# Mutating a minibinder against a DUF952 protein

The target was a DUF952 domain-containing protein from Rhodohalobacter.

Target sequence: MKSDLLFYVVSARKWPSLTIEGHFVPEELKEKGKISLVEPQQVNTYLNEHFSGRKNLFLLIIDITRMEKRPKKQDGHFILEHSIPVDAILDKIRLDSSKEGFFDIQIEQN

Starting binder sequence: EYVAEEEQYIEDREGRRRRGSIRIDRDGNVIQRLFDSDGRLVIRREIRERDKDEIREYPVFREVYERALRKYREYRQ

Structure prediction before any mutation:
């Protein structure tokens, strides 16, 4: 069975305004109709490609088994077409890039 | 080597258990570990002092963190 934990990155400042009636509704969902979720082994690459130099981010740990409709893999990405129930978010980890602008969070690949 | 460890289980919609743990070493360093439902370690991180308020915010880990702290304090007596 594939990992049942997927990840999403959001600004810690924006987090409170994106949580509505028990659901996390990222701007990506509003703008594109889809949410791209990241597998454990992709997290550091994703952070360094899209968030380098950024501080005060949350890494959301999402348990897909707590969702009725699970994400679908498309073109190497896991895609949701709906908001994320807050009770599927097991934790949010505050992240800051290093002085050099890099992320290196310890995420195990198995 | 760890002197305190506590773990917590939550169930998915199918009754399968997901495990999380908090370990504390002799120096008081706090390690968070989260496993997938197949028992594979997914997250292993040291909780920095400024992150400790965040872990208390999430009920999934708050109870296990508080229990591990109690054991650590008992070790320190």

All structures and binding outcomes here were computed predictions, not measurements.

## Round 1: E14R/V42L

The pair E14R/V42L was expected to reduce affinity. It reversed a charge in a binder loop and enlarged a hydrophobic side chain on the fourth strand. Neither the starting design nor the variant could be placed reliably on the target, so contacts offered no explanation. The starting design remained the running best.

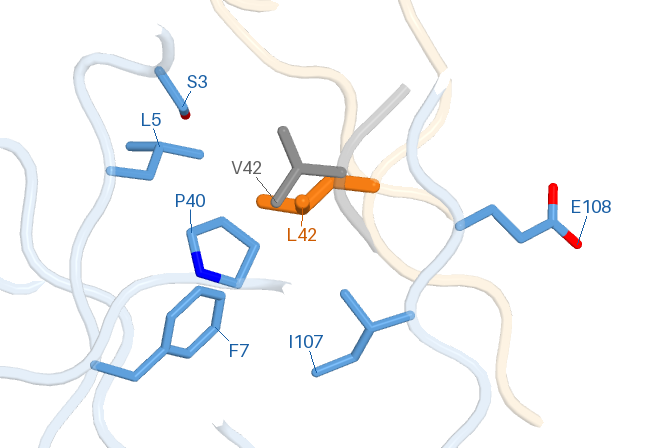
V42L near target Leu5, Phe7, Pro40, Ile107 and Glu108, with the old side chain in gray, the new one in orange and target residues in blue. Dashes in these pictures mark polar contacts in a single prediction; the text follows the consensus of the predictions, so the two can differ.

## Round 2: V60A

V60A was predicted to boost binding, and the variant became the running best. With this loop side chain trimmed to a methyl group, the binder took up a well-defined position in which Ala60 rested against target Leu90. The small residue may have allowed a closer approach than branched valine did.

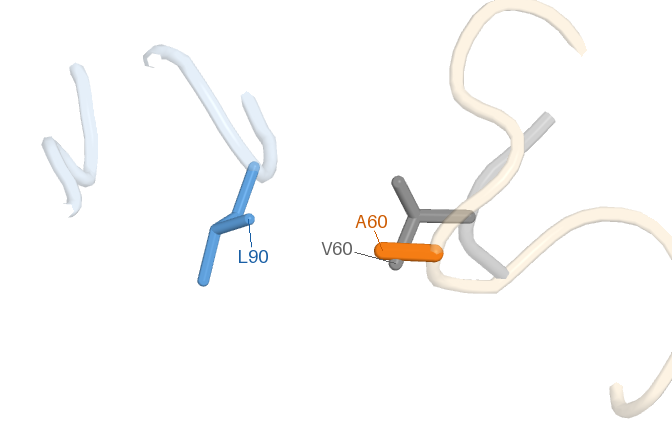
V60A beside target Leu90.

## Round 3: E14Q/Y58E

The E14Q/Y58E variant was expected to be a weaker binder and was dropped. Binder Glu14 had formed a salt bridge with target Arg70, while Tyr58, in another loop, had lain across target Ile89, Leu90, Asp91 and Lys92 and hydrogen-bonded to Lys92. The variant had no dependable placement. Losing the charge pair could have contributed, as could replacing a broad ring with an acid near target Asp91.

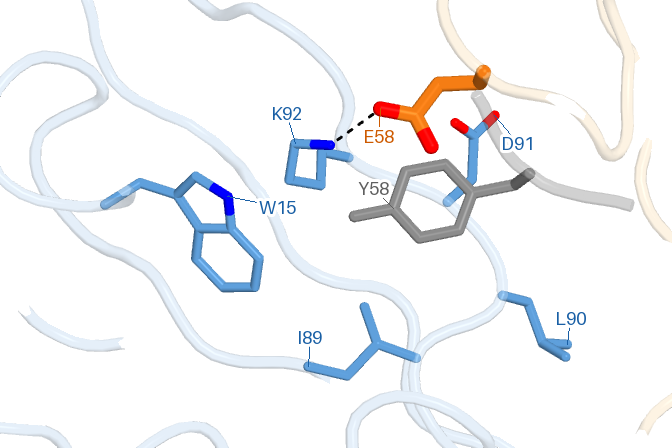
Y58E with target Trp15 and Ile89 through Lys92.

## Round 4: V30K/Y58F

Together, V30K/Y58F were expected to enhance affinity, and both were carried forward. Binder Phe58 covered the same target stretch as tyrosine but lacked the hydrogen bond to Lys92. Position 30, on the third strand, made no lasting contact before or after. Binder Ile43 also left target Phe7, and binder Arg45 lost its salt bridge to Asp91. These losses did not explain the gain, and neither mutation could be credited alone.

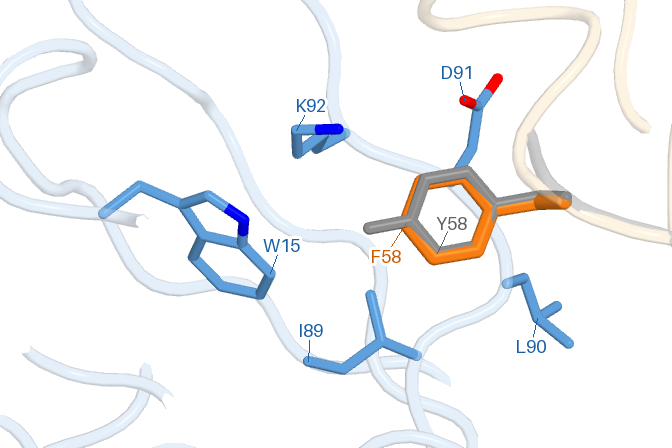
Y58F with target Trp15 and Ile89 through Lys92.

## Round 5: R40M

R40M was predicted to be severely damaging and was discarded. In its binder loop, Arg40 had only grazed target Gln109 and Asn110, yet with methionine the complex could no longer be modelled with confidence. A positive charge may have suited the target's C-terminal end, which includes Glu108, but such faint contacts could hardly account for so large an effect.

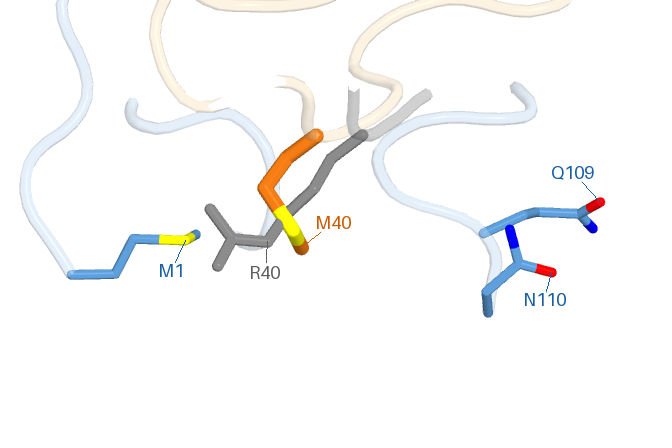
R40M near target Met1, Gln109 and Asn110.

## Round 6: S37T

Predicted to be advantageous, S37T joined the running best. Neither serine nor threonine at this loop position contacted the target consistently. However, the neighboring binder Asp36 gained a hydrogen bond to target Ser3, while binder Leu34 lost contact with target Leu5. Threonine's branched side chain may have steadied the loop in a shape that presented Asp36 to the target.

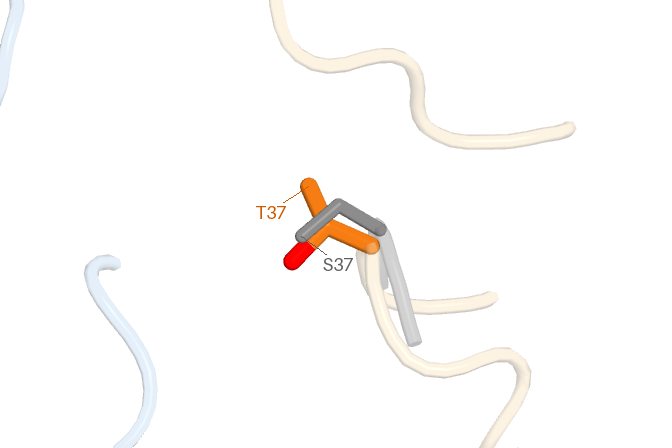
S37T, with no target residue near enough to show.

## Round 7: R16A

R16A was predicted to diminish binding sharply, so arginine stayed. From the binder's second strand, Arg16 had formed a salt bridge with target Asp4, whereas alanine made no stable contact. Binder Arg18 took over the pairing with Asp4, but the backbone hydrogen bond between binder Arg13 and target Thr65 vanished, as did the bond from binder Asp36 to Ser3. Arg16 probably helped position this whole region.

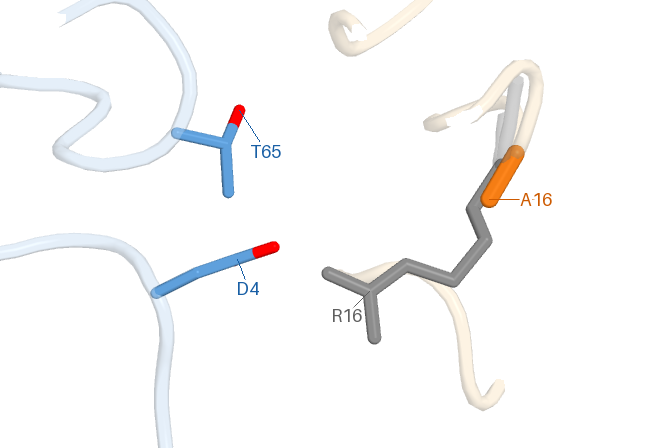
R16A with target Asp4 and Thr65.

## Round 8: R40N/F58Y

With R40N/F58Y, the design was expected to be a much weaker binder, and neither mutation was kept. Binder Asn40 still touched target Asn110 and added a hydrogen bond to it, and binder Tyr58 recovered its bond to target Lys92, although binder Asp36 lost its bond to Ser3. Removal of the charge at position 40, shared with round 5, was a plausible cause, but it could not be separated from the tyrosine's effect.

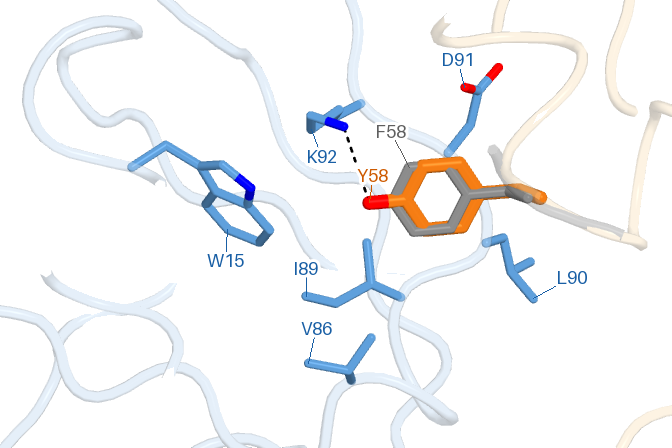
F58Y with target Trp15, Val86 and Ile89 through Lys92.

## Round 9: D12K

D12K was expected to reduce affinity and left the running best unchanged. Asp12, on the binder's first strand, had touched target Thr65 and sat close to the similarly charged target Asp4. Lysine kept the Thr65 contact and turned the repulsion into a salt bridge. However, binder Arg13 lost its backbone hydrogen bond with Thr65, suggesting that better local charge pairing came at the cost of the adjoining loop's fit.

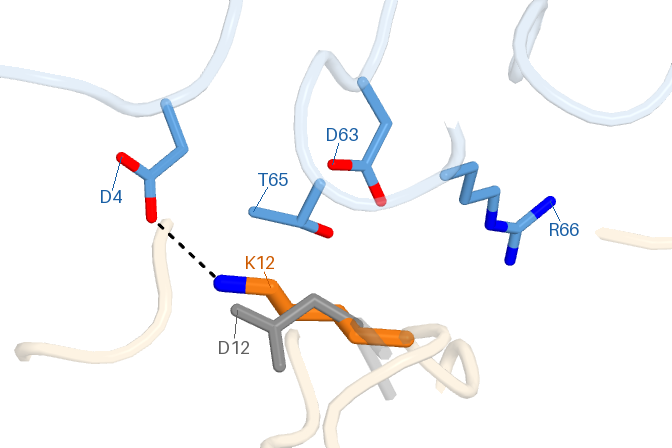
D12K among target Asp4, Asp63, Thr65 and Arg66.

## Round 10: F61Y

F61Y was predicted to be damaging and was set aside. The binder's loop residue Phe61 had only brushed target Asp91, and tyrosine made fuller contact with it. Meanwhile, binder Ala60 parted from target Leu90 and binder Glu54 from target Lys92. Making room for the hydroxyl group may have pulled these neighbors out of place.

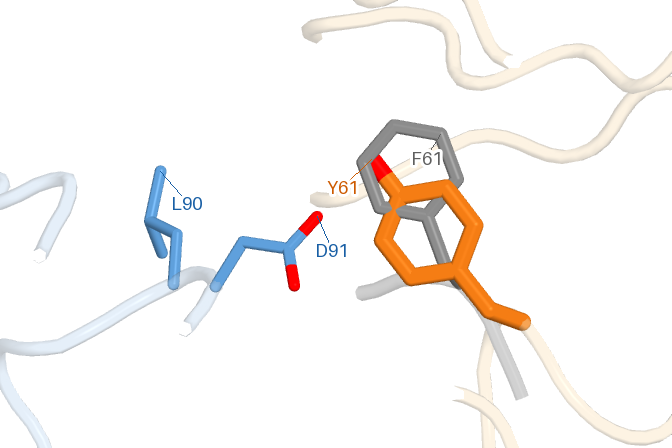
F61Y beside target Leu90 and Asp91.

## Round 11: A60L/F61Y

The combination A60L/F61Y was expected to reduce affinity greatly and was not adopted. Despite its larger hydrophobic surface, binder Leu60 failed to keep alanine's contact with target Leu90, and Tyr61 scarcely reached target Asp91. Binder Arg18 now met Leu90, while binder Arg13 came away from target Thr65. Because this variant fared worse than F61Y alone, the bulk at position 60 probably added to the harm.

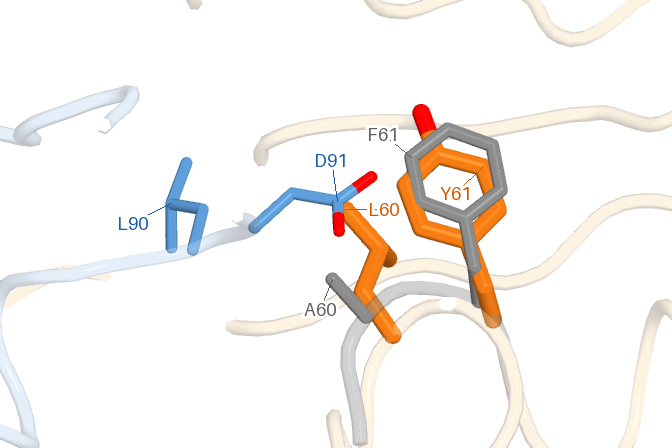
A60L/F61Y beside target Leu90 and Asp91.

## Round 12: R73E

The R73E variant was expected to be a stronger binder and became the running best. Position 73, on the binder's second helix, had no persistent target contact with either side chain, so the contacts did not explain the result. The charge reversal might have acted through the binder's own stability or its overall charge.

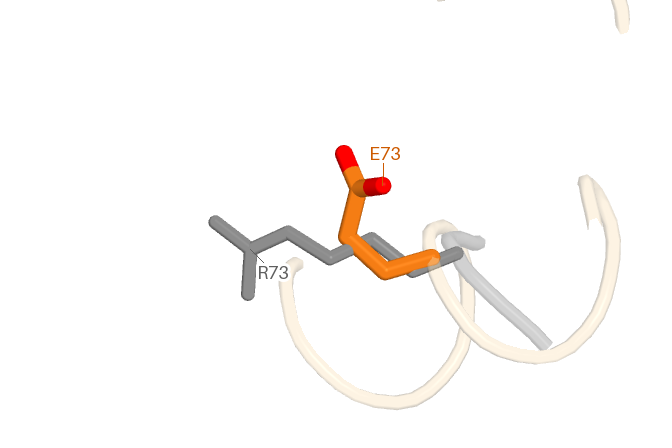
R73E, with no target residue close enough to appear.

## Round 13: R44E

R44E was predicted to diminish binding substantially and was not retained in this round. On the binder's fourth strand, Arg44 had paired backbone to backbone with target Gln106, reinforced by further hydrogen bonding and packing. Glutamate preserved only the backbone pairing. The hydrogen bonds from binder Arg13 to target Thr65 and from binder Asp36 to target Ser3 also disappeared, hinting at a wider shift.

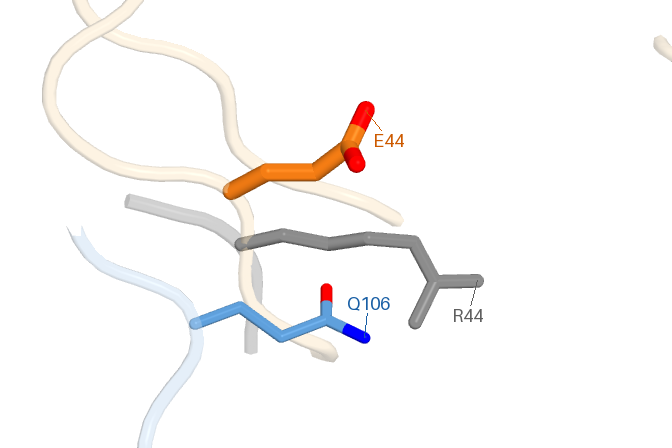
R44E next to target Gln106.

## Round 14: F61Y

F61Y, now in the design carrying Glu73, was predicted to be highly damaging, and phenylalanine stayed. As before, binder Tyr61 pressed against target Asp91 while Ala60 lost contact with target Leu90. This time binder Arg13 also lost its backbone bond with target Thr65. The repeat supported the inference that the hydroxyl disturbed the seating of the loop around Ala60.

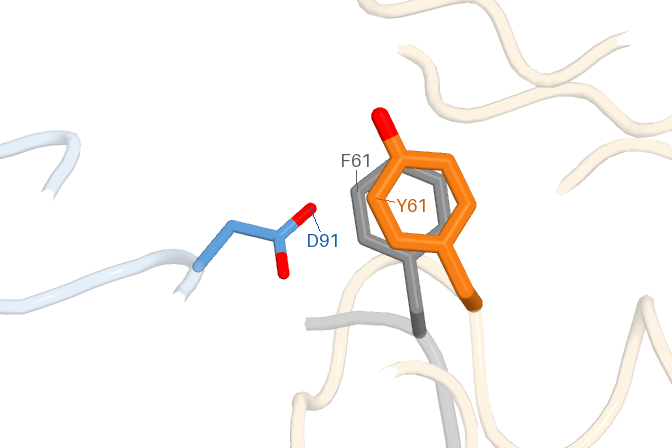
F61Y next to target Asp91.

## Round 15: G20A/R44E

G20A/R44E was expected to enhance affinity, and both mutations entered the running best. Binder Glu44 again kept only the backbone pairing with target Gln106, and position 20, on the second strand, had no sustained target contact either way. Binder Phe61 settled against target Asp91, binder Ile10 left target Leu90, and binder Asp12 approached the like-charged target Asp63.

R44E alone had fared badly in the same background, so the difference lay with G20A. Alanine may have stiffened the strand, since glycine allows much more backbone freedom. Whether Glu44 contributed anything remained unknown, as G20A was not tested alone.

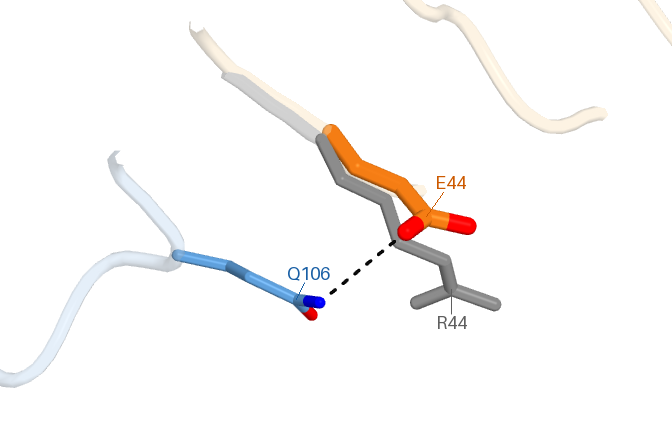
R44E, made together with G20A, next to target Gln106.

## Round 16: R50M

A far weaker binder was expected from R50M, so it was rejected. Arg50, on the binder's first helix, had formed a salt bridge with target Asp96 while lying against target Arg94 despite their like charges. Methionine kept that packing and removed the repulsion but gave up the bridge, and binder Arg13 again lost its backbone bond with target Thr65. The attraction to Asp96 seemed to outweigh the cost of a positive neighbor.

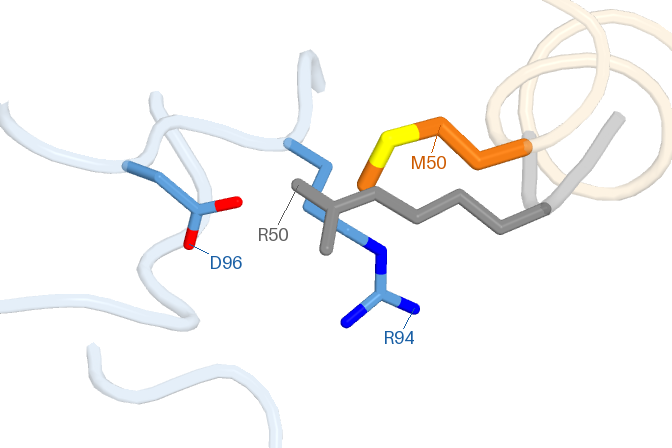
R50M with target Arg94 and Asp96.

## The final design

The overall best came from round 15 and carried G20A/V30K/S37T/R44E/Y58F/V60A/R73E. It had a confidently modelled interface and was expected to be a much stronger binder than the starting design.

Final binder sequence: EYVAEEEQYIEDREGRRRRASIRIDRDGNKIQRLFDTDGRLVIEREIRERDKDEIREFPAFREVYERALRKYEEYRQ

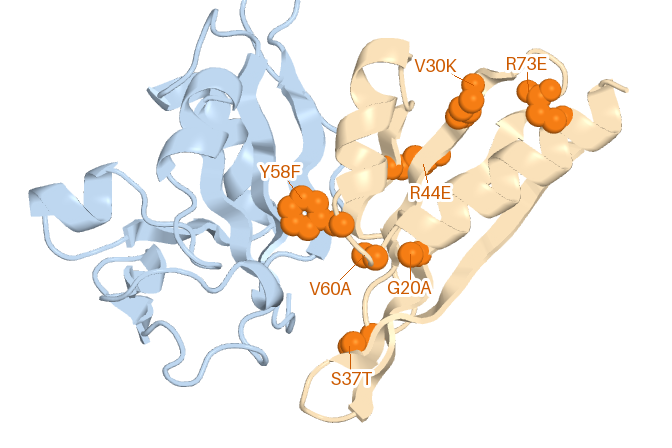
The final complex, with the target in pale blue, the binder in pale orange and side chains that differ from the start as orange spheres.

## What the predictions favored

The modelled interface included a strand pairing, with binder Val42 and Glu44 bonded through their backbones to target Glu108 and Gln106. Hydrophobic side chains supported it: binder Val42 met target Leu5, Ile43 met Ile93 and Ile107, and Leu34 met Ile61. Against target Ile89 through Lys92, the predictions favored a small alanine at binder position 60 and phenylalanine at 61. Phenylalanine also appeared to suit position 58, though it was never tested alone.

Around this packing, the favored designs kept arginine at binder positions 16, 40 and 50, which in the final model paired with target Asp4, Glu108 and Asp96. Binder Glu14, Glu54 and Glu57 complemented target Arg70, Arg94 and Lys92. Away from direct contact, the predictions favored binder Thr37, Glu73 and, alongside Glu44, Ala20.

The changes to avoid were neutral replacements for those arginines, lysine at 12, bulk at 60, tyrosine at 61, and glutamate at 44 without Ala20. Many disfavored variants lost the backbone hydrogen bond between binder Arg13 and target Thr65, suggesting that preserving the overall fit mattered more than adding a local contact.